Q: What are the two proteins? The target is a FeoA domain protein from Planctomycetaceae: MICPAPTVPLDMLRSGEAGQVTEILGDVGSVNRIEEMGLRRGTIIRVLQSGSPLILAHGNHRLCFRPEPSTTVLVDLIPGEPAPMRDSSPSTFA

The starting design is an 86-residue minibinder: NKEKIKKIIEIIKKVIKVFEKKAKKGKKKLSKKLRIAYAIIVKAAYNLLSDSQRDEMREIVLHSNNYLDALKKIIEFLEKILKESQ

Computed backbone of the complex, before any changes:
């Protein structure tokens, strides 16, 4: 049985995992900065490098995002892949 | 830190009661507010953990059947950490 894809903080994702941004929470200035870098609701991202900073892929662009305690970026995990926590393999896409 | 982890556990216990009440009413769909509360709690707890503890918390969150199951496992995990840190 396939588990539902949870809504989780972006901070939790590791290399190879992808999600769709659902919420950006924080003060107006912080939210504006995050959105200006390209992380808006509906954006699909894949984590290239976990940690601080996170390196994210959005299409052909790479984004550097530094998590902060006062701001929260939430994503819905994109289901249908085994969780390749160690690396990603392009041949595993269904 | 132990005090922050204890506070998070208390918050999770309150959230579990809300989730259980919704389940008793047969609600399958969680409100946006509850899903956001869950994710904020997860972020707060995750930030307090060591790298190896973070790996374990990820396994709980990513492989649980639903939010309620995940919250129950997170409490068990955090309580274990408190025992080991005392």

How does it sit on the target?

A: On the binder's helix 2, Ile36 and Ala39 lie against target Leu74, while Lys32 and Lys43 form salt bridges with target Glu23 and Asp11. Binder Val42, Tyr46, Arg58 and Val61 surround target Met12. From helix 3, Asp55 pairs with target Arg14 and Arg58 with target Glu17. On helix 4, Tyr67 hydrogen-bonds to target Thr7.

Every structure and outcome here is computed, not measured. Each step mutates the reference, meaning the best binder so far.

Q: Binder Arg35, on helix 2, grazes target Thr7, and Leu62, on helix 3, rests on target Leu77. With R35K and L62D, would the predicted hold be firmer?

A: No, less firm, so the starting design remains the reference. Lys35 brushes target Glu23, and Asp62 only skims target Ala5, Arg14 and Leu77. A carboxylate is probably a poor neighbor for leucine, though either mutation could be responsible.

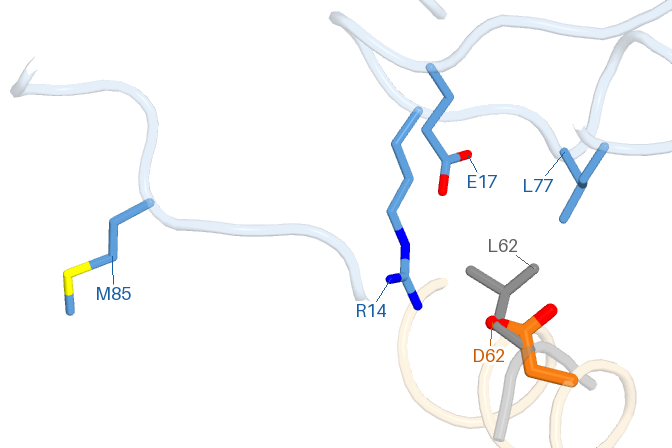
L62D near target Arg14, Glu17, Leu77 and Met85, with the old side chain gray, the new one orange and target residues blue. Dashes in these pictures mark polar contacts in a single prediction; the text counts only contacts that most of the models share.

Q: Binder Ala39 packs against target Val8 and Leu74, while Asn66, in a loop, has no lasting contact. How does predicted binding shift, if at all, with A39G and N66S?

A: It shifts upward, and both mutations enter the reference. Gly39 lightly touches target Pro9 and Leu74, Ser66 grazes target Cys3, and binder Ile40 gains target Leu25. Removing a methyl group may let helix 2 settle more comfortably, but the serine could also contribute.

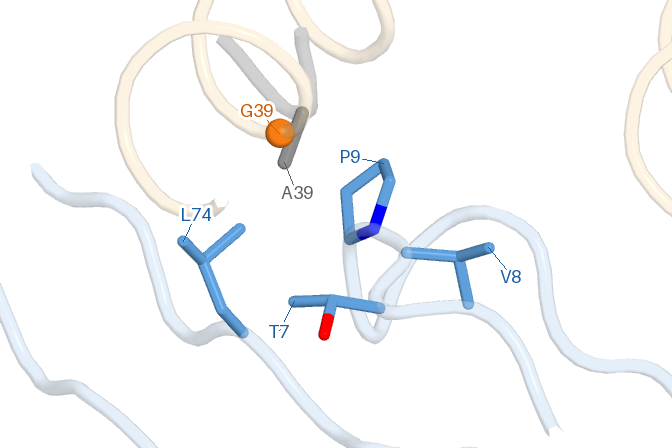
A39G with target Thr7, Val8, Pro9 and Leu74.

Q: Binder Lys32 pairs with target Glu23, and loop residue Asn65 brushes target Ile2 and Cys3. Arg58 pairs with target Glu17, hydrogen-bonds to the Met12 backbone and packs against Met12 and Arg14. Predicted gain, loss or no change from K32L, R58L and N65S?

A: Loss. Leu32 packs against target Glu23, Leu58 against target Met12 and Arg14, and Ser65 grazes target Pro4. Leucine offers neither salt bridges nor side-chain hydrogen bonds, which probably explains the drop.

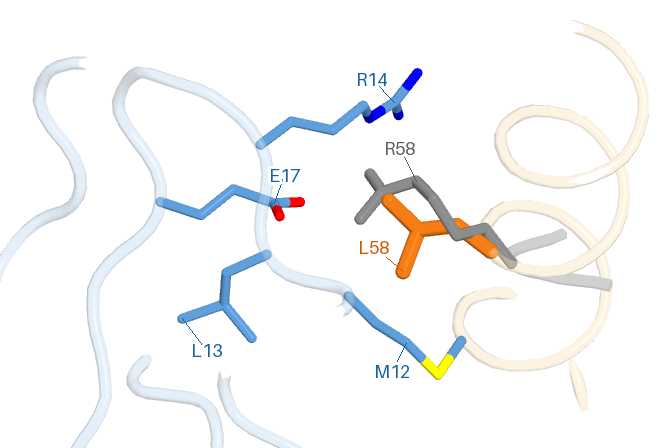
R58L with target Met12, Leu13, Arg14 and Glu17.

Q: Binder Arg35 skims target Thr7 and Asp76, Tyr46 lies on target Met12, and Arg54, on helix 3, grazes target Arg14. Are R35Y, Y46V and R54D expected to reinforce the interaction?

A: No, they are expected to undermine it severely. Tyr35 only brushes target Thr7 and Leu74, Val46 scarcely reaches target Asp11 and Met12, and Asp54 has no stable contact. Binder Val61 also loses target Met12, and Tyr67 its bond to the target's Thr7 backbone. Uncovering the methionine is a plausible cause, though no mutation is isolated.

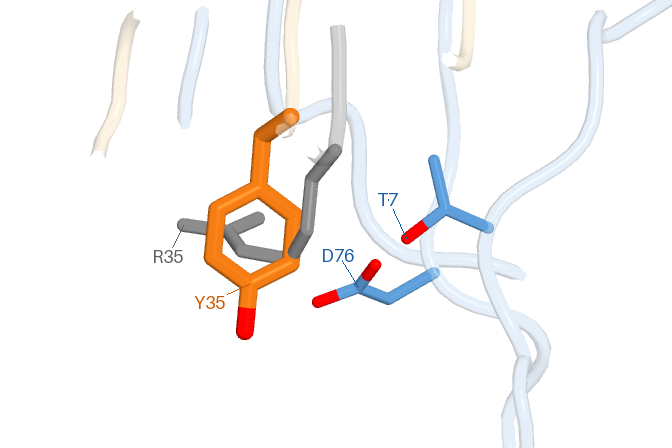
R35Y with target Thr7 and Asp76.

Q: Binder Tyr38, on helix 2, grazes target Thr7, Val61 packs against target Met12, and Leu62 now just brushes target Glu17 and Leu77. How do Y38F, V61F and L62F alter predicted recognition?

A: It worsens. Phe38 still grazes target Thr7, Phe61 reaches target Val8 as well as Met12, and Phe62 settles on target Leu77. The added packing doesn't explain a loss; perhaps a ring is too bulky at position 61.

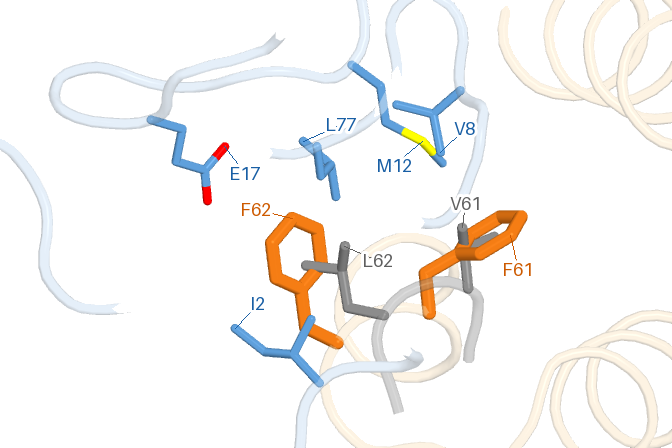
V61F and L62F with target Ile2, Val8, Met12, Glu17 and Leu77.

Q: Binder Ile36 lies against target Glu23 and Leu74. Lys43 packs against target Pro9, Pro69 and Thr72, pairs with Asp11 and bonds to the Glu68 and Thr71 backbones. Suppose I36Y and K43N were present. Would the modelled binder be poorer?

A: Yes, poorer, and it moves on the target. Tyr36 meets target Leu25, Gly26 and Ser70, bonding to the Ser70 backbone. Asn43 keeps target Pro9 and hydrogen-bonds to Asp11, but the salt bridge and backbone bonds disappear. Asparagine seems too short to replace lysine here, and the large tyrosine may help displace the helix.

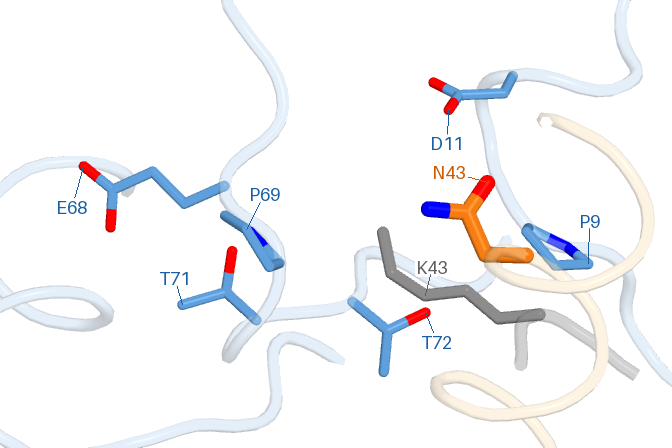
K43N with target Pro9, Asp11, Glu68, Pro69, Thr71 and Thr72.

Q: Binder Gly39 sits lightly on target Pro9 and Leu74, and Arg58 links target Glu17 and the Met12 backbone. Would G39A with R58I give a firmer predicted grip?

A: No, a far weaker one. Ala39 packs against target Thr7 and Leu74. Ile58 touches target Met12 and Arg14 but makes none of arginine's polar bonds, and target Arg14 trades binder Asp55 for Glu59. The lost arginine probably matters, and the restored methyl may add to the cost.

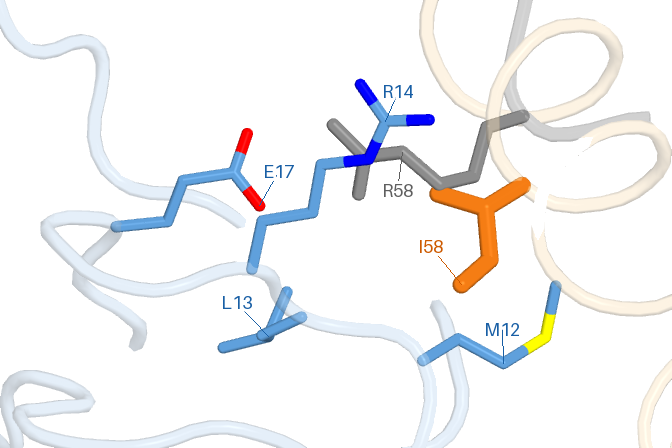
R58I with target Met12, Leu13, Arg14 and Glu17.

Q: Binder Tyr46 rests on target Met12. Which way, if any, does computed binding move with Y46W?

A: Upward, and Trp46 joins the reference. It covers target Asp11 as well as Met12, while binder Asn47 now packs against target Pro69 and bonds to its backbone. The broader ring probably fits this patch better. As the only mutation, it earns the credit.

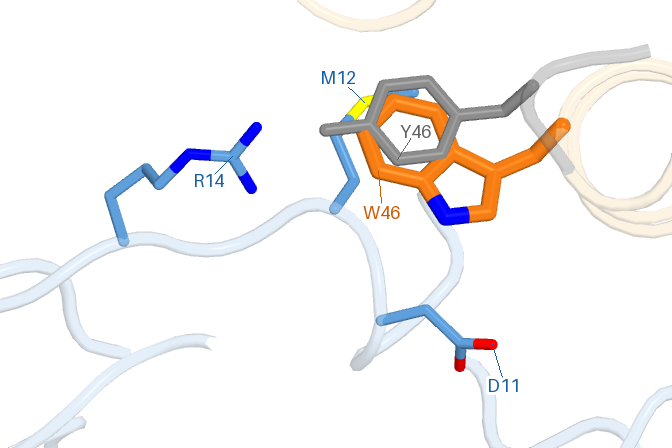
Y46W with target Asp11, Met12 and Arg14.

Q: Binder Trp46 covers target Asp11 and Met12, and Arg58 bonds to target Glu17 and the Met12 backbone. Are W46Y and R58K predicted to bring gain, loss or no change?

A: A large loss. Tyr46 and Lys58 keep the same target partners, but binder Asn47 lets go of target Pro69, and Lys43 stops packing against target Asp11. Undoing the tryptophan likely explains part of it. Lysine may also be an imperfect substitute for arginine, though its contacts don't show why.

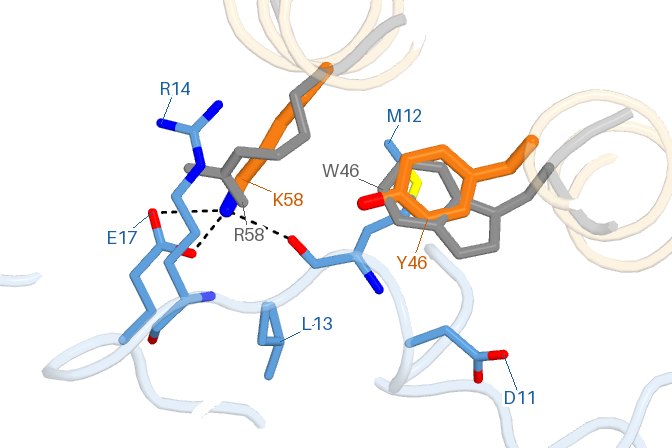
R58K and W46Y with target Asp11, Met12, Leu13, Arg14 and Glu17.

Q: Binder Val61 touches target Met12, while Tyr67 packs against target Cys3 and bonds to the Thr7 backbone. Are V61L and Y67M likely to reinforce the modelled interaction?

A: No, they likely weaken it greatly, and the binder changes position. Leu61 still meets target Met12, but Met67 only grazes target Thr7, and binder Asn47 loses its bond to target Pro69. Methionine lacks tyrosine's ring and hydroxyl, so an anchor is probably gone. The longer leucine may contribute too.

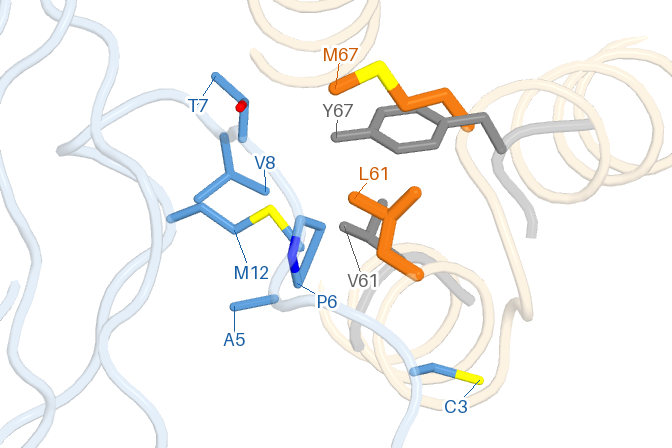
V61L and Y67M with target Cys3, Ala5, Pro6, Thr7, Val8 and Met12.

Q: Binder Ile36 packs against target Glu23 and Leu74, Leu62 brushes target Glu17 and Leu77, and Ile75, on helix 4, has no steady partner. What do I36T, L62F and I75L do to predicted recognition?

A: It improves, and all three pass into the reference. Thr36 touches the same target residues more lightly, Leu75 stays off the interface, and Phe62 packs against target Glu17 and Leu77. The ring plausibly fills space that leucine left open. However, L62F also appeared in a losing combination, so its companions matter and it cannot take sole credit.

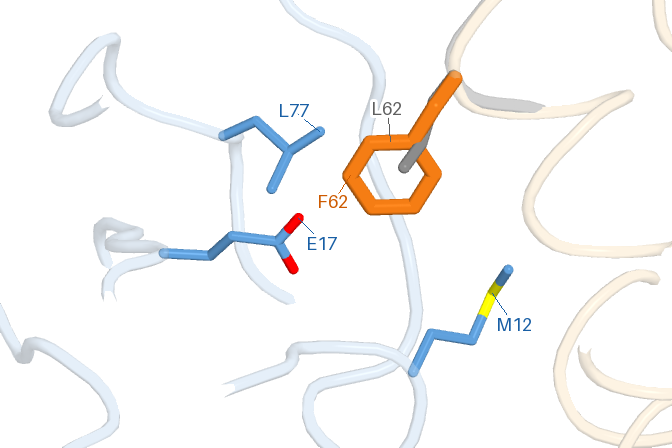
L62F with target Met12, Glu17 and Leu77.

Q: Binder His63, on helix 3, makes no lasting contact, while Tyr67 rests on target Pro6 and bonds to the Thr7 backbone. If H63I and Y67V were present, would predicted binding be poorer?

A: Yes, much poorer. Neither Ile63 nor Val67 keeps in touch with the target, although binder Phe62 gains target Met12. As with methionine, losing tyrosine's hold on the target's N-terminal stretch is the likely cause.

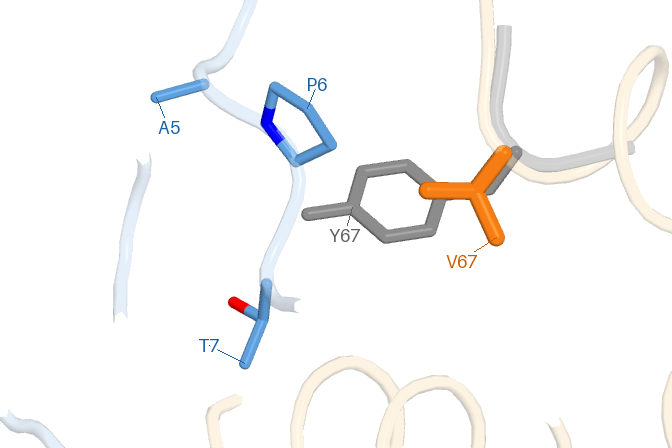
Y67V with target Ala5, Pro6 and Thr7.

Q: Binder Lys32 pairs with target Glu23, and Arg35 grazes target Thr7. Would K32R and R35Q make the computed hold firmer?

A: No, about as firm as before, so the reference stands. Arg32 pairs with target Asp76 instead, and Gln35 still grazes target Thr7. One salt bridge may simply substitute for another.

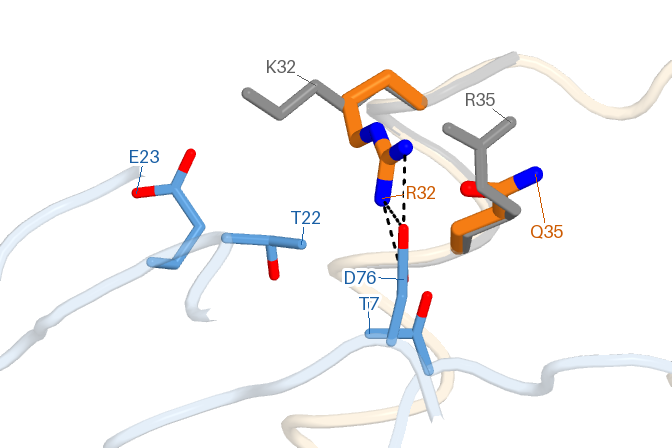
K32R and R35Q with target Thr7, Thr22, Glu23 and Asp76.

Q: Binder Lys24 on helix 1, His63 on helix 3 and Leu78 on helix 4 all lack steady target contacts. Does predicted binding shift with K24R, H63N and L78M?

A: Not appreciably, and none is kept. The replacements also stay clear of the target, which probably explains the tolerance.

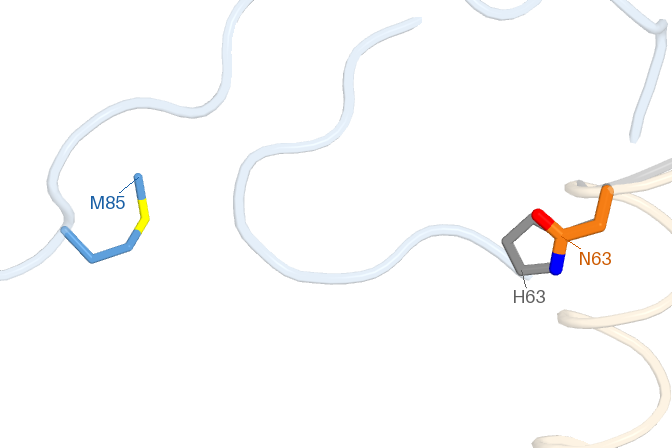
H63N with target Met85.

Q: Binder Arg58 bonds to target Glu17 and the Met12 backbone and lies against Arg14. Phe62 packs against target Glu17 and Leu77. Gain, loss or no change in the prediction from R58L and F62W?

A: A heavy loss. Trp62 keeps the same partners, whereas Leu58 retains only packing against target Met12. Removing a positive charge beside target Arg14 apparently cannot make up for the missing polar bonds, though tryptophan's bulk could also hurt.

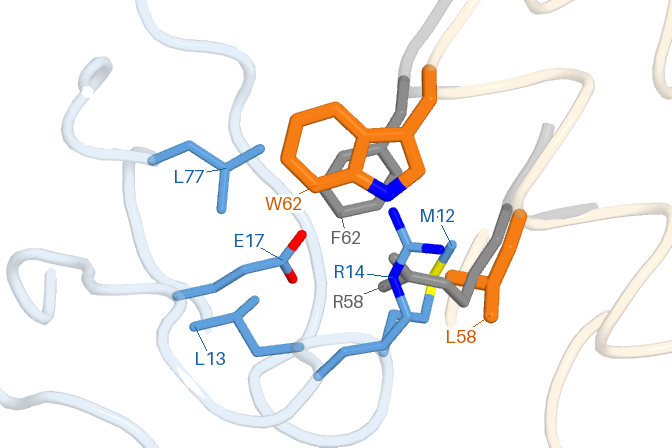
R58L and F62W with target Met12, Leu13, Arg14, Glu17 and Leu77.

Q: Binder Lys32 forms its salt bridge with target Glu23. Is K32R alone expected to reinforce the interaction?

A: No, it likely leaves it as is, and lysine stays. This time Arg32 only brushes target Thr22 and forms no salt bridge. That suggests the Glu23 pairing contributes little, and that no substitute was needed when R35Q was present.

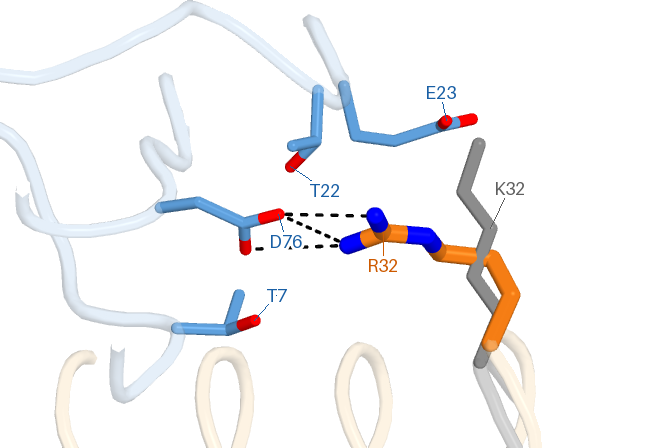
K32R with target Thr7, Thr22, Glu23 and Asp76.

Q: Binder Gly39 skims target Thr7, Pro9 and Leu74, Trp46 covers target Asp11 and Met12, and Val61 touches target Met12. How do G39A, W46D and V61M alter modelled recognition?

A: It worsens sharply, and the binder sits differently. Ala39 packs against target Pro9, Met61 against Val8 and Met12, and Asp46 against Met12 alone. Binder Ile40 loses target Leu25, and Lys43 and Asn47 lose holds on target Pro69. Replacing a broad ring with an acid near target Asp11 probably hurts, as may the added bulk at 39 and 61.

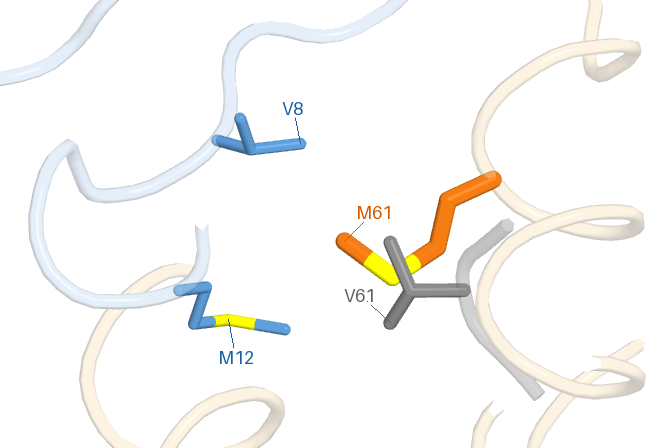
V61M with target Val8 and Met12.

Q: Which design comes out best?

A: The one carrying I36T, A39G, Y46W, L62F, N66S and I75L. It is predicted to bind far better than the start, with a confidently modelled interface.

Its sequence is: NKEKIKKIIEIIKKVIKVFEKKAKKGKKKLSKKLRTAYGIIVKAAWNLLSDSQRDEMREIVFHSNSYLDALKKILEFLEKILKESQ

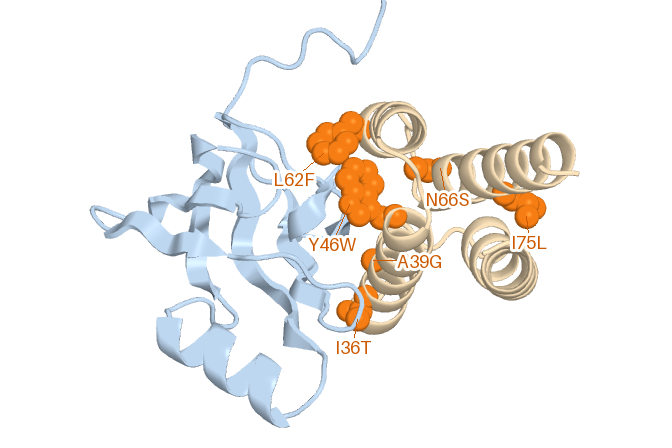
The final complex, with the target pale blue, the binder pale orange and side chains that differ from the start as orange spheres.

Q: What does this target want from a binder?

A: The predictions favor nonpolar cover around target Met12, from binder Val42, Val61 and Trp46, the one improvement shown in isolation. Around that patch, they favor binder side chains that combine packing with polar bonds: Arg58 for target Glu17 and the Met12 backbone, Lys43 for target Asp11 and the Glu68 and Thr71 backbones, and Tyr67 for target Pro6 and Thr7. Binder Asn47 at target Pro69 and Asp55 at target Arg14 add further links.

With less certainty, they favor glycine at binder position 39, a modest side chain at 36 and phenylalanine at 62, against target Leu77. Position 32 accepts lysine or arginine.

They disfavor replacing binder Arg58, Lys43 or Tyr67, shrinking residue 46, enlarging residue 61, or putting an acid at 46 or 62. Most of these warnings come from combined mutations, so each individual cost remains an inference.